The target was a bacterial pilus assembly protein.

Target sequence: MLGKIIYWKNLKNMIRIDTNYIIRYLVNDDIKMADIAEEVLTTKRVFISNEILAEVVYVLQGVYEISKEDISNQLLELISFENISVSNYKIVNKALKIFKTKNLDFVDCLLCSYSNQDEILTFDKKLNKCISNNQV

Starting binder sequence: SAKGYKKGTKPYRMYKLRIYKKLVKNIKVRLKRLAADPEVPKRSFILKLLFAVLRAIKDQLIKMGDPSFEDFIEIISGLMKQIEELLAQ

Modelled complex:
């Protein structure tokens, strides 16, 4: 009973954060901002949308040149925090695992991950191969 | 703005070095706090995250191939080893 009341209050106060909050926490390129972001991401009810995740992946890969393996491993752990919600955990989790090992950008990994429940139409040969393998 | 440097030139490499040194300095501060306090929330996650950032910096500095970066690359390697030792405990 008490846990439900706290959960509902946290849902009413659910926080959306922008890409830079997540980047400060992950990269620690400003000590004070990293401390503020850490407090939010470890103690508050945070929702991270697919759009924000895709931008985070883009920045980590393009600006900071972090490997796909490291990006995938760290974001898989981040979205597993009890206080962090994503649009669809199973879809995002699978997309990150595909991103780790396949030569696809993250948005295509999301599309491939949805192929279990939706028909995906694409002209991209790499993405079609991912979709075919994902049906297994 | 100094951001007009062409990739592959010495001024570009020195610009990147300055940015990386500032980032590594901030990482050293965070790492010192993590080493001193085993109760930091998500400590293992943060340690792995700092390792990933340091690996990326090290790889980029090596790729630039500037011999004057070797002392700094060694500092980064030492920090990465320190993180591995903390994670093994």
């Amino acid at each position: 009973m008490l846990g439900k009341i706290i959960y509902w209050k946290n849902l009413k106060n659910m926080i959306r954060i922008d890409t830079n909050y997540i980047i400060r926490y992950l990269v620690n390129d400003d000590i004070k901002m990293a401390d503020i972001a850490e407090e939010v991401l470890t103690t508050k009810r945070v929702f991270i949308s697919n759009e924000i995740l895709a931008e985070v992946v883009y920045v980590l890969q393009g600006v900071y040149e972090i490997s796909k393996e490291d990006i995938s491993n760290q974001l898989l752990e981040l979205i597993s925090f009890e206080n962090i919600s994503v649009s669809n955990y199973k879809i995002v989790n699978k997309a990150l695992k595909i991103f780790k090992t396949k030569n696809l950008d993250f948005v295509d990994c999301l599309l491939c991950s949805y192929s279990n429940q939706d028909e995906i139409l694409t002209f991209d040969k790499k993405l079609n191969k991912c979709i075919s393998n994902n049906q297994v | 703005s100094a951001k007009g440097y062409k990739k592959g030139t010495k001024p570009y490499r020195m610009y990147k070095l300055r940015i990386y040194k500032k980032l590594v300095k901030n990482i050293k501060v965070r790492l010192k706090r993590l080493a001193a306090d085993p109760e930091v929330p998500k400590r293992s996650f943060i340690l792995k995250l700092l390792f990933a950032v340091l690996r990326a910096i090290k790889d980029q500095l090596i790729k630039m191939g500037d011999p004057s970066f070797e002392d700094f690359i060694e500092i980064i390697s030492g920090l990465m080893k320190q993180i591995e030792e903390l994670l093994a405990q």

All structures and outcomes described here were predicted by computation, and none was measured in an experiment.

The first design combined L23W/L50Q. In the binder's first helix, Leu23 lay against target Val27 and Asp29, while Leu50 in the second helix only grazed target Asn28. The pair brought a large predicted gain and became the baseline, the design on which further substitutions were made. Trp23 kept the old packing, reached target Tyr64 and hydrogen-bonded to the backbone of Val27, and Gln50 bonded to the backbone of target Leu26. Both new side chains can donate hydrogen bonds, as leucine cannot, which probably helped, though the credit could not be divided between them.

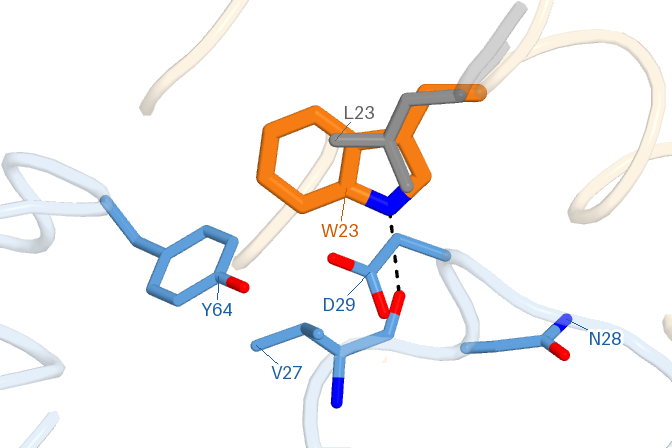
L23W beside target Val27, Asn28, Asp29 and Tyr64, with the old side chain in gray, the new one in orange and target residues in blue. In every panel, a dashed line is a polar contact in that particular model; the discussion ignores those that don't recur across predictions.

R55N replaced a second-helix arginine that formed a salt bridge with target Asp70. This design ranked worse than the baseline. Asn55 made no lasting contact, and binder Lys42 lost its packing against target Thr42. Asparagine is short and neutral, so it probably could not stand in for a long, positive side chain opposite the aspartate.

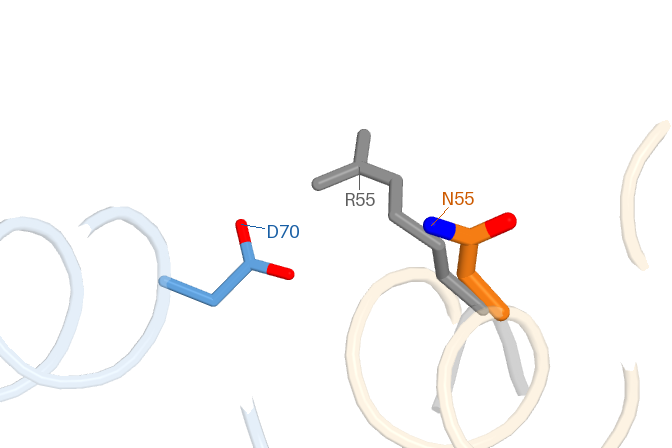
R55N shown with target Asp70.

In the first helix, R33E reversed the charge of a residue paired with target Asp35. The result was a predicted loss. Glu33 found no stable partner, binder Trp23 lost its contacts with target Val27, and binder Arg30 lost its bond to the backbone of target Tyr25. Placing a carboxylate near an acidic stretch of the target was the likely cause.

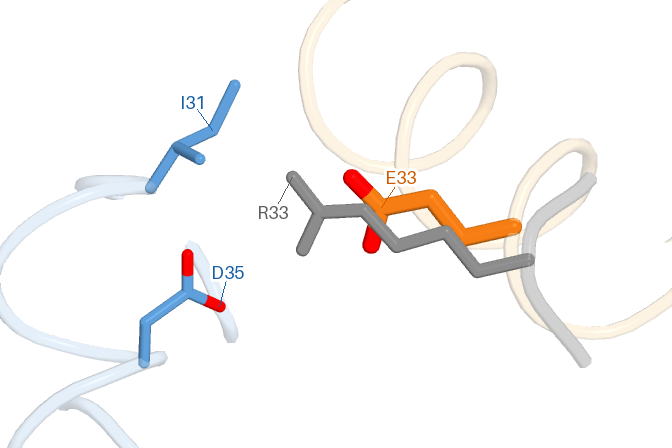
R33E near target Ile31 and Asp35.

K42N/F45L altered the binder's loop and second helix together. Lys42 had rested on target Thr42 and Phe81, and Phe45 had sat among target Tyr25, Leu26, Gln74, Glu77, Leu78 and Phe81. The design scored far below the baseline. Asn42 kept Phe81 and hydrogen-bonded to Tyr25, but Leu45 no longer reached Tyr25 or Leu26, and binder Trp23 lost its backbone bond to target Val27. Leucine may have underfilled this largely hydrophobic site, although the pair did not isolate that effect.

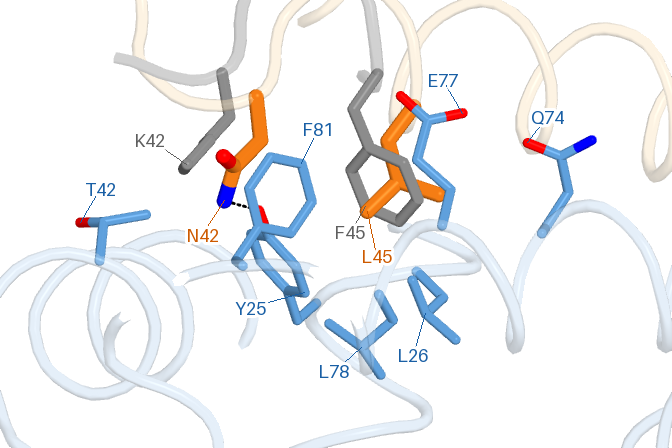
K42N/F45L among target Tyr25, Leu26, Thr42, Gln74, Glu77, Leu78 and Phe81.

Next came R55P/Q60D, both in the second helix, where Arg55 paired with target Asp70 and Gln60 leaned on target Glu65. A large predicted loss followed. The binder could not be placed reliably on the target, so there were no new contacts to interpret. On general grounds, proline could have disrupted the helix while removing the salt bridge, and aspartate could have repelled Glu65.

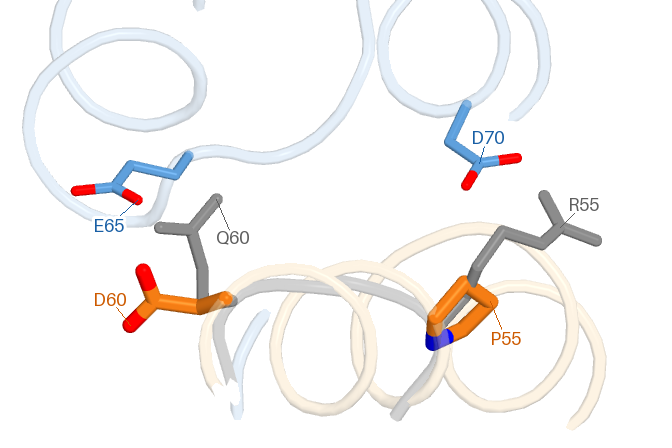
R55P/Q60D laid onto the baseline's pose, with target Glu65 and Asp70.

W23E/Q60R exchanged the tryptophan that touched target Val27, Asp29 and Tyr64, along with the glutamine next to target Glu65. It ranked worse than the baseline. Glu23 made only glancing contact with Tyr64, whereas Arg60 packed against Glu65 and formed a salt bridge with it. The new charge pair apparently did not make up for the missing indole ring, but neither substitution was tested alone.

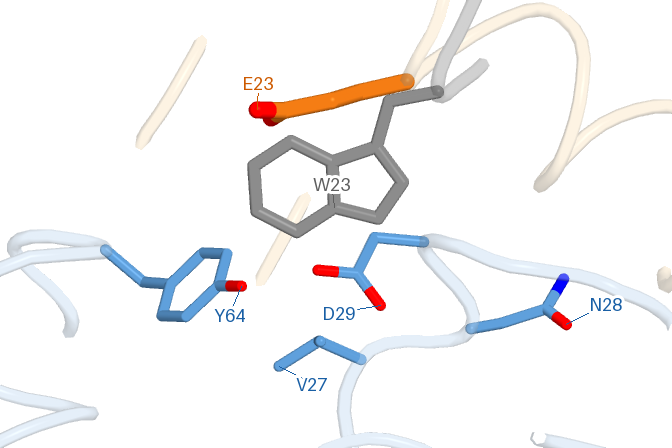
W23E with target Val27, Asn28, Asp29 and Tyr64.

R30Y/K48Q changed a basic residue in each helix. Arg30 had bonded to the backbone of target Tyr25, packed against Asn28 and paired with Glu38, while Lys48 had paired with target Glu77. The design fell far below the baseline in the ranking. Tyr30 still touched Asn28 and hydrogen-bonded to Glu38, but Gln48 scarcely reached target Gln74 and Glu77. Binder Gln50 lost its backbone bond, although binder Arg33 gained a bridge to Glu38 and binder Pro41 met target Thr42. The bulky ring at 30, the missing charge at 48 or both could have been responsible.

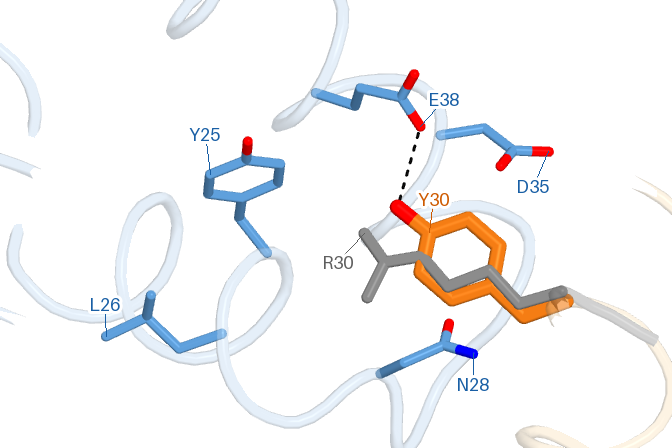
R30Y among target Tyr25, Leu26, Asn28, Asp35 and Glu38.

R30E changed that same arginine alone, putting an acid in place of the residue that contacted target Tyr25, Asn28 and Glu38. It ranked about level with the baseline and was not kept. Glu30 sat near the like charges of target Asp35 and Glu38, and binder Asn26 and Gln50 each lost a hydrogen bond. Binder Arg33 switched from Asp35 to Glu38, perhaps compensating in part, but the contacts did not explain why the reversal was tolerated.

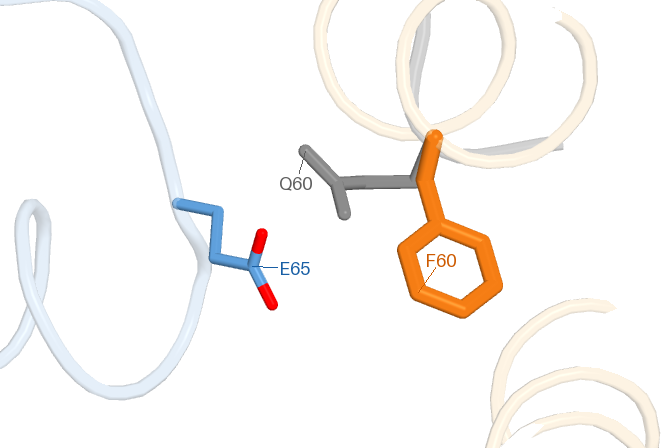
Q60F beside target Glu65.

Correction of order: the design that preceded R30E was Q60F, which put an aromatic ring in place of the second-helix glutamine lying against target Glu65. It scored below the baseline. Phe60 hardly met Glu65, and binder Trp23 lost its contacts with target Val27, although binder Lys16 gained a salt bridge to Glu65. A nonpolar ring was probably a poor neighbor for that carboxylate. R30E, described above, was then made from the same baseline.

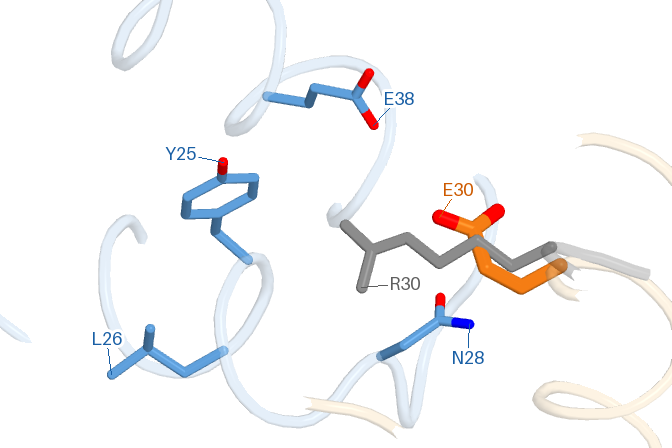
R30E with target Tyr25, Leu26, Asn28 and Glu38.

R30N placed a small, neutral amide where arginine had reached target Tyr25, Asn28 and Glu38. There was no clear predicted gain or loss, and the baseline stayed. Asn30 retained only the packing on Asn28. Binder Arg33 again moved from target Asp35 to Glu38, and binder Pro41 touched target Thr42. Target Val27 lost binder Trp23 but gained a backbone bond from binder Gln50. The arginine's contacts seemed dispensable, possibly because its neighbors could rearrange.

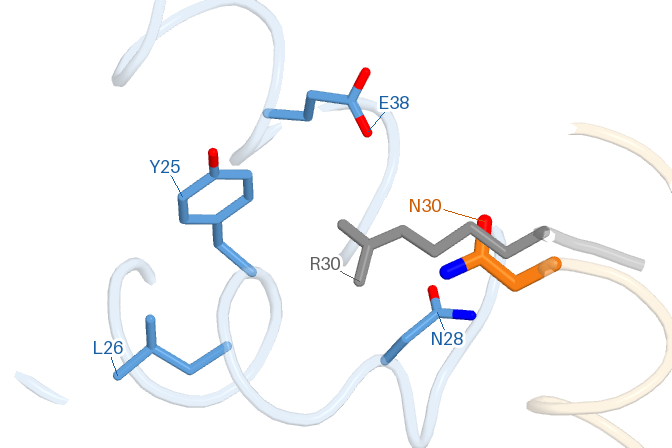
R30N with target Tyr25, Leu26, Asn28 and Glu38.

In the second helix, L49M replaced a leucine that packed against target Leu26 and Gln74 and made a backbone hydrogen bond to Gln74. The design ranked better and became the new baseline, carrying L23W/L49M/L50Q. Met49 touched the same residues, without the hydrogen bond. No added contact accounted for the gain, although the longer, more flexible methionine may have fitted the surface more closely than branched leucine.

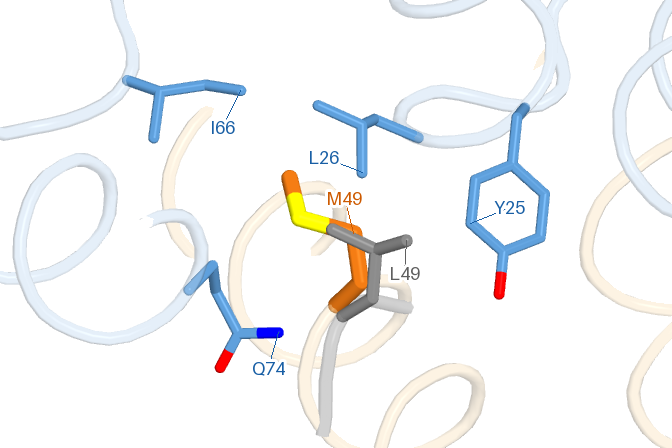
L49M among target Tyr25, Leu26, Ile66 and Gln74.

On this baseline, R30S shortened the side chain that still contacted target Tyr25, Asn28 and Glu38. The ranking was essentially unchanged, so arginine remained. Ser30 hydrogen-bonded to Asn28, binder Arg33 gained a bridge to Glu38, and binder Pro41 met target Thr42. Meanwhile binder Trp23 let go of target Val27, and binder Asn26 lost its backbone bond to Asn28. These shifts may have offset one another, and they showed that a well-connected residue need not be essential.

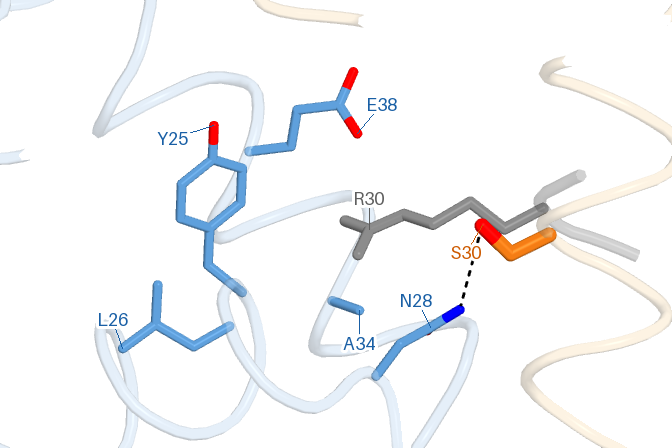
R30S near target Tyr25, Leu26, Asn28, Ala34 and Glu38.

Q50D/A56Y altered the second helix where Gln50 bonded to the backbone of target Leu26 and Ala56 sat against target Ile66. The predicted loss was large, and no trustworthy arrangement of the complex emerged. Tyrosine may have been too big for the space that alanine occupied, while a charged aspartate could not donate a hydrogen bond as glutamine can. Either might have been enough.

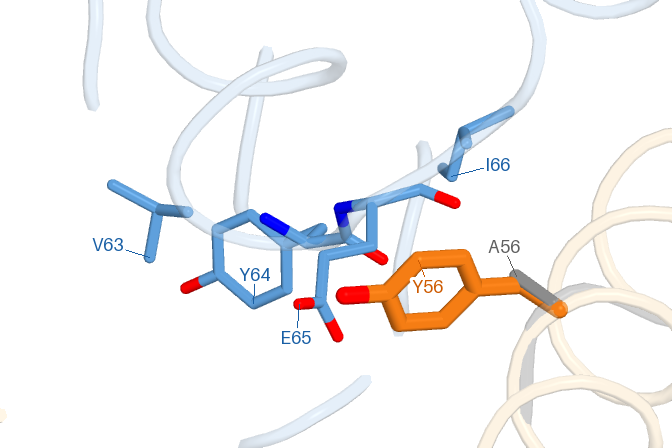
A56Y laid onto the baseline's pose, with target Val63, Tyr64, Glu65 and Ile66.

V29W/P41T replaced a first-helix valine touching target Ile31 and a loop proline that only brushed target Glu38 and Thr42. It scored about even with the baseline and was not carried forward. Trp29 still packed on Ile31, and Thr41 settled against Thr42. The much larger ring found no additional partner, suggesting that extra bulk had little to offer there.

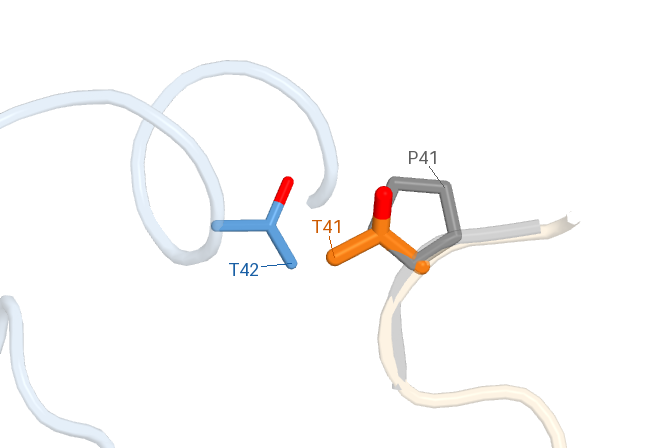
P41T beside target Thr42.

K42M removed the charge from the loop residue resting on target Thr42 and Phe81. This design ranked alongside the baseline, which was retained. Met42 kept both contacts, and binder Pro41 gained packing on Thr42. Lysine had probably contributed mainly through its hydrocarbon stem, which methionine could mimic.

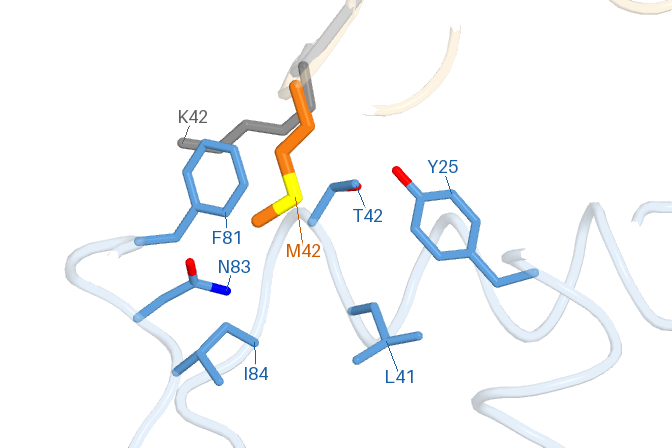
K42M among target Tyr25, Leu41, Thr42, Phe81, Asn83 and Ile84.

Q60K introduced a positive charge where the second-helix glutamine packed against target Glu65. The prediction showed no appreciable change, and glutamine stayed. Lys60 preserved the packing and added a salt bridge to Glu65. Such bridges often yield little when water already solvates both charges well, which may have been the case here.

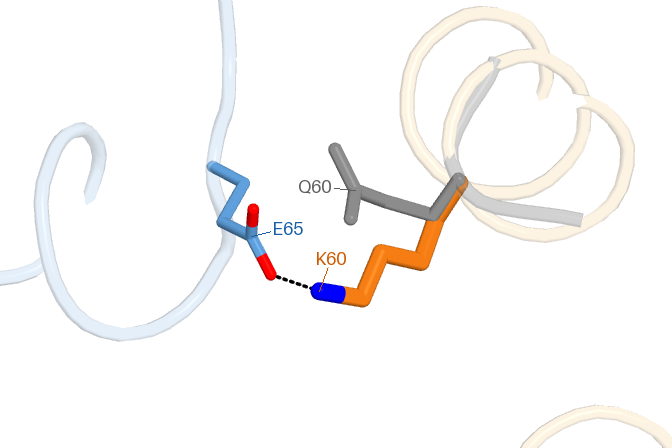
Q60K beside target Glu65.

F45K put lysine in place of the second-helix ring that lay among target Tyr25, Leu26, Gln74, Glu77, Leu78 and Phe81. The design ranked far worse than the baseline. Lys45 kept packing only on Phe81 and formed a salt bridge with Glu77, which binder Lys48 lost. New contacts elsewhere, from binder Arg33, Pro41 and Lys42 to target Glu38, Thr43 and Glu82 respectively, did not rescue it. Together with the earlier design containing Leu45, this suggested that the site needed a large hydrophobic side chain.

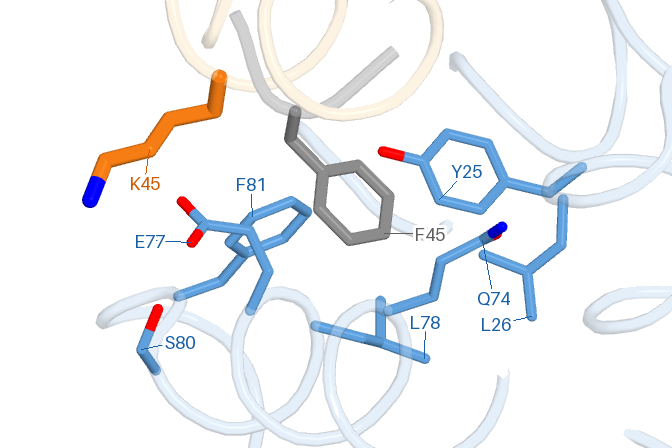
F45K among target Tyr25, Leu26, Gln74, Glu77, Leu78 and Phe81.

The best design overall carried L23W/L49M/L50Q. It ranked far better than the starting binder, and its interface was predicted with confidence.

Final binder sequence: SAKGYKKGTKPYRMYKLRIYKKWVKNIKVRLKRLAADPEVPKRSFILKMQFAVLRAIKDQLIKMGDPSFEDFIEIISGLMKQIEELLAQ

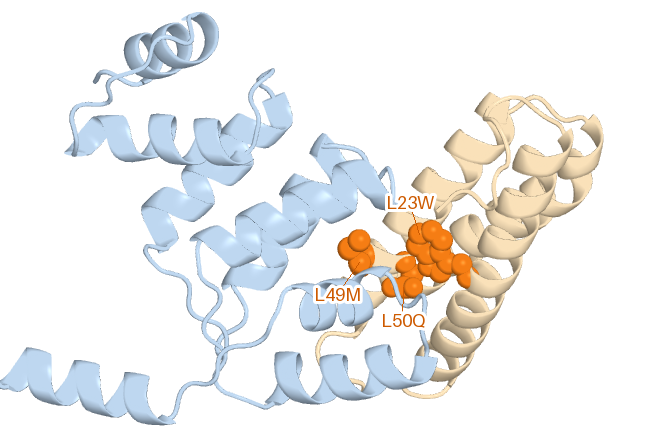
The whole final complex, with the target in pale blue, the binder in pale orange and the side chains that differ from the start as orange spheres.

The predictions favored a binder that covered the target's Tyr25 to Val27 stretch and the neighboring Leu78 and Phe81 with well-fitting hydrophobic side chains. Phenylalanine at binder position 45 appeared central, and methionine was preferred to leucine at 49. Trp23 and Gln50 were favored as a pair, combining aromatic packing with hydrogen bonds to the target's backbone. Around this core, the predictions favored binder Arg33 and Arg55 opposite target Asp35 and Asp70. Binder Lys48 opposite target Glu77 and a small residue at 56 against target Ile66 also looked worth keeping, though each was changed only alongside another substitution.

Binder position 30 tolerated glutamate, asparagine and serine, 42 accepted methionine, and 29 and 41 accepted a joint change, all without a predicted gain. Position 60 suited a long polar side chain such as glutamine or lysine. The predictions argued against lysine at 45, an acid at 33, a short neutral residue at 55 and phenylalanine at 60. Less directly, the paired substitutions cautioned against a smaller side chain at 45, acids at 23, 50 or 60, tyrosine at 30 or 56, and proline within the second helix.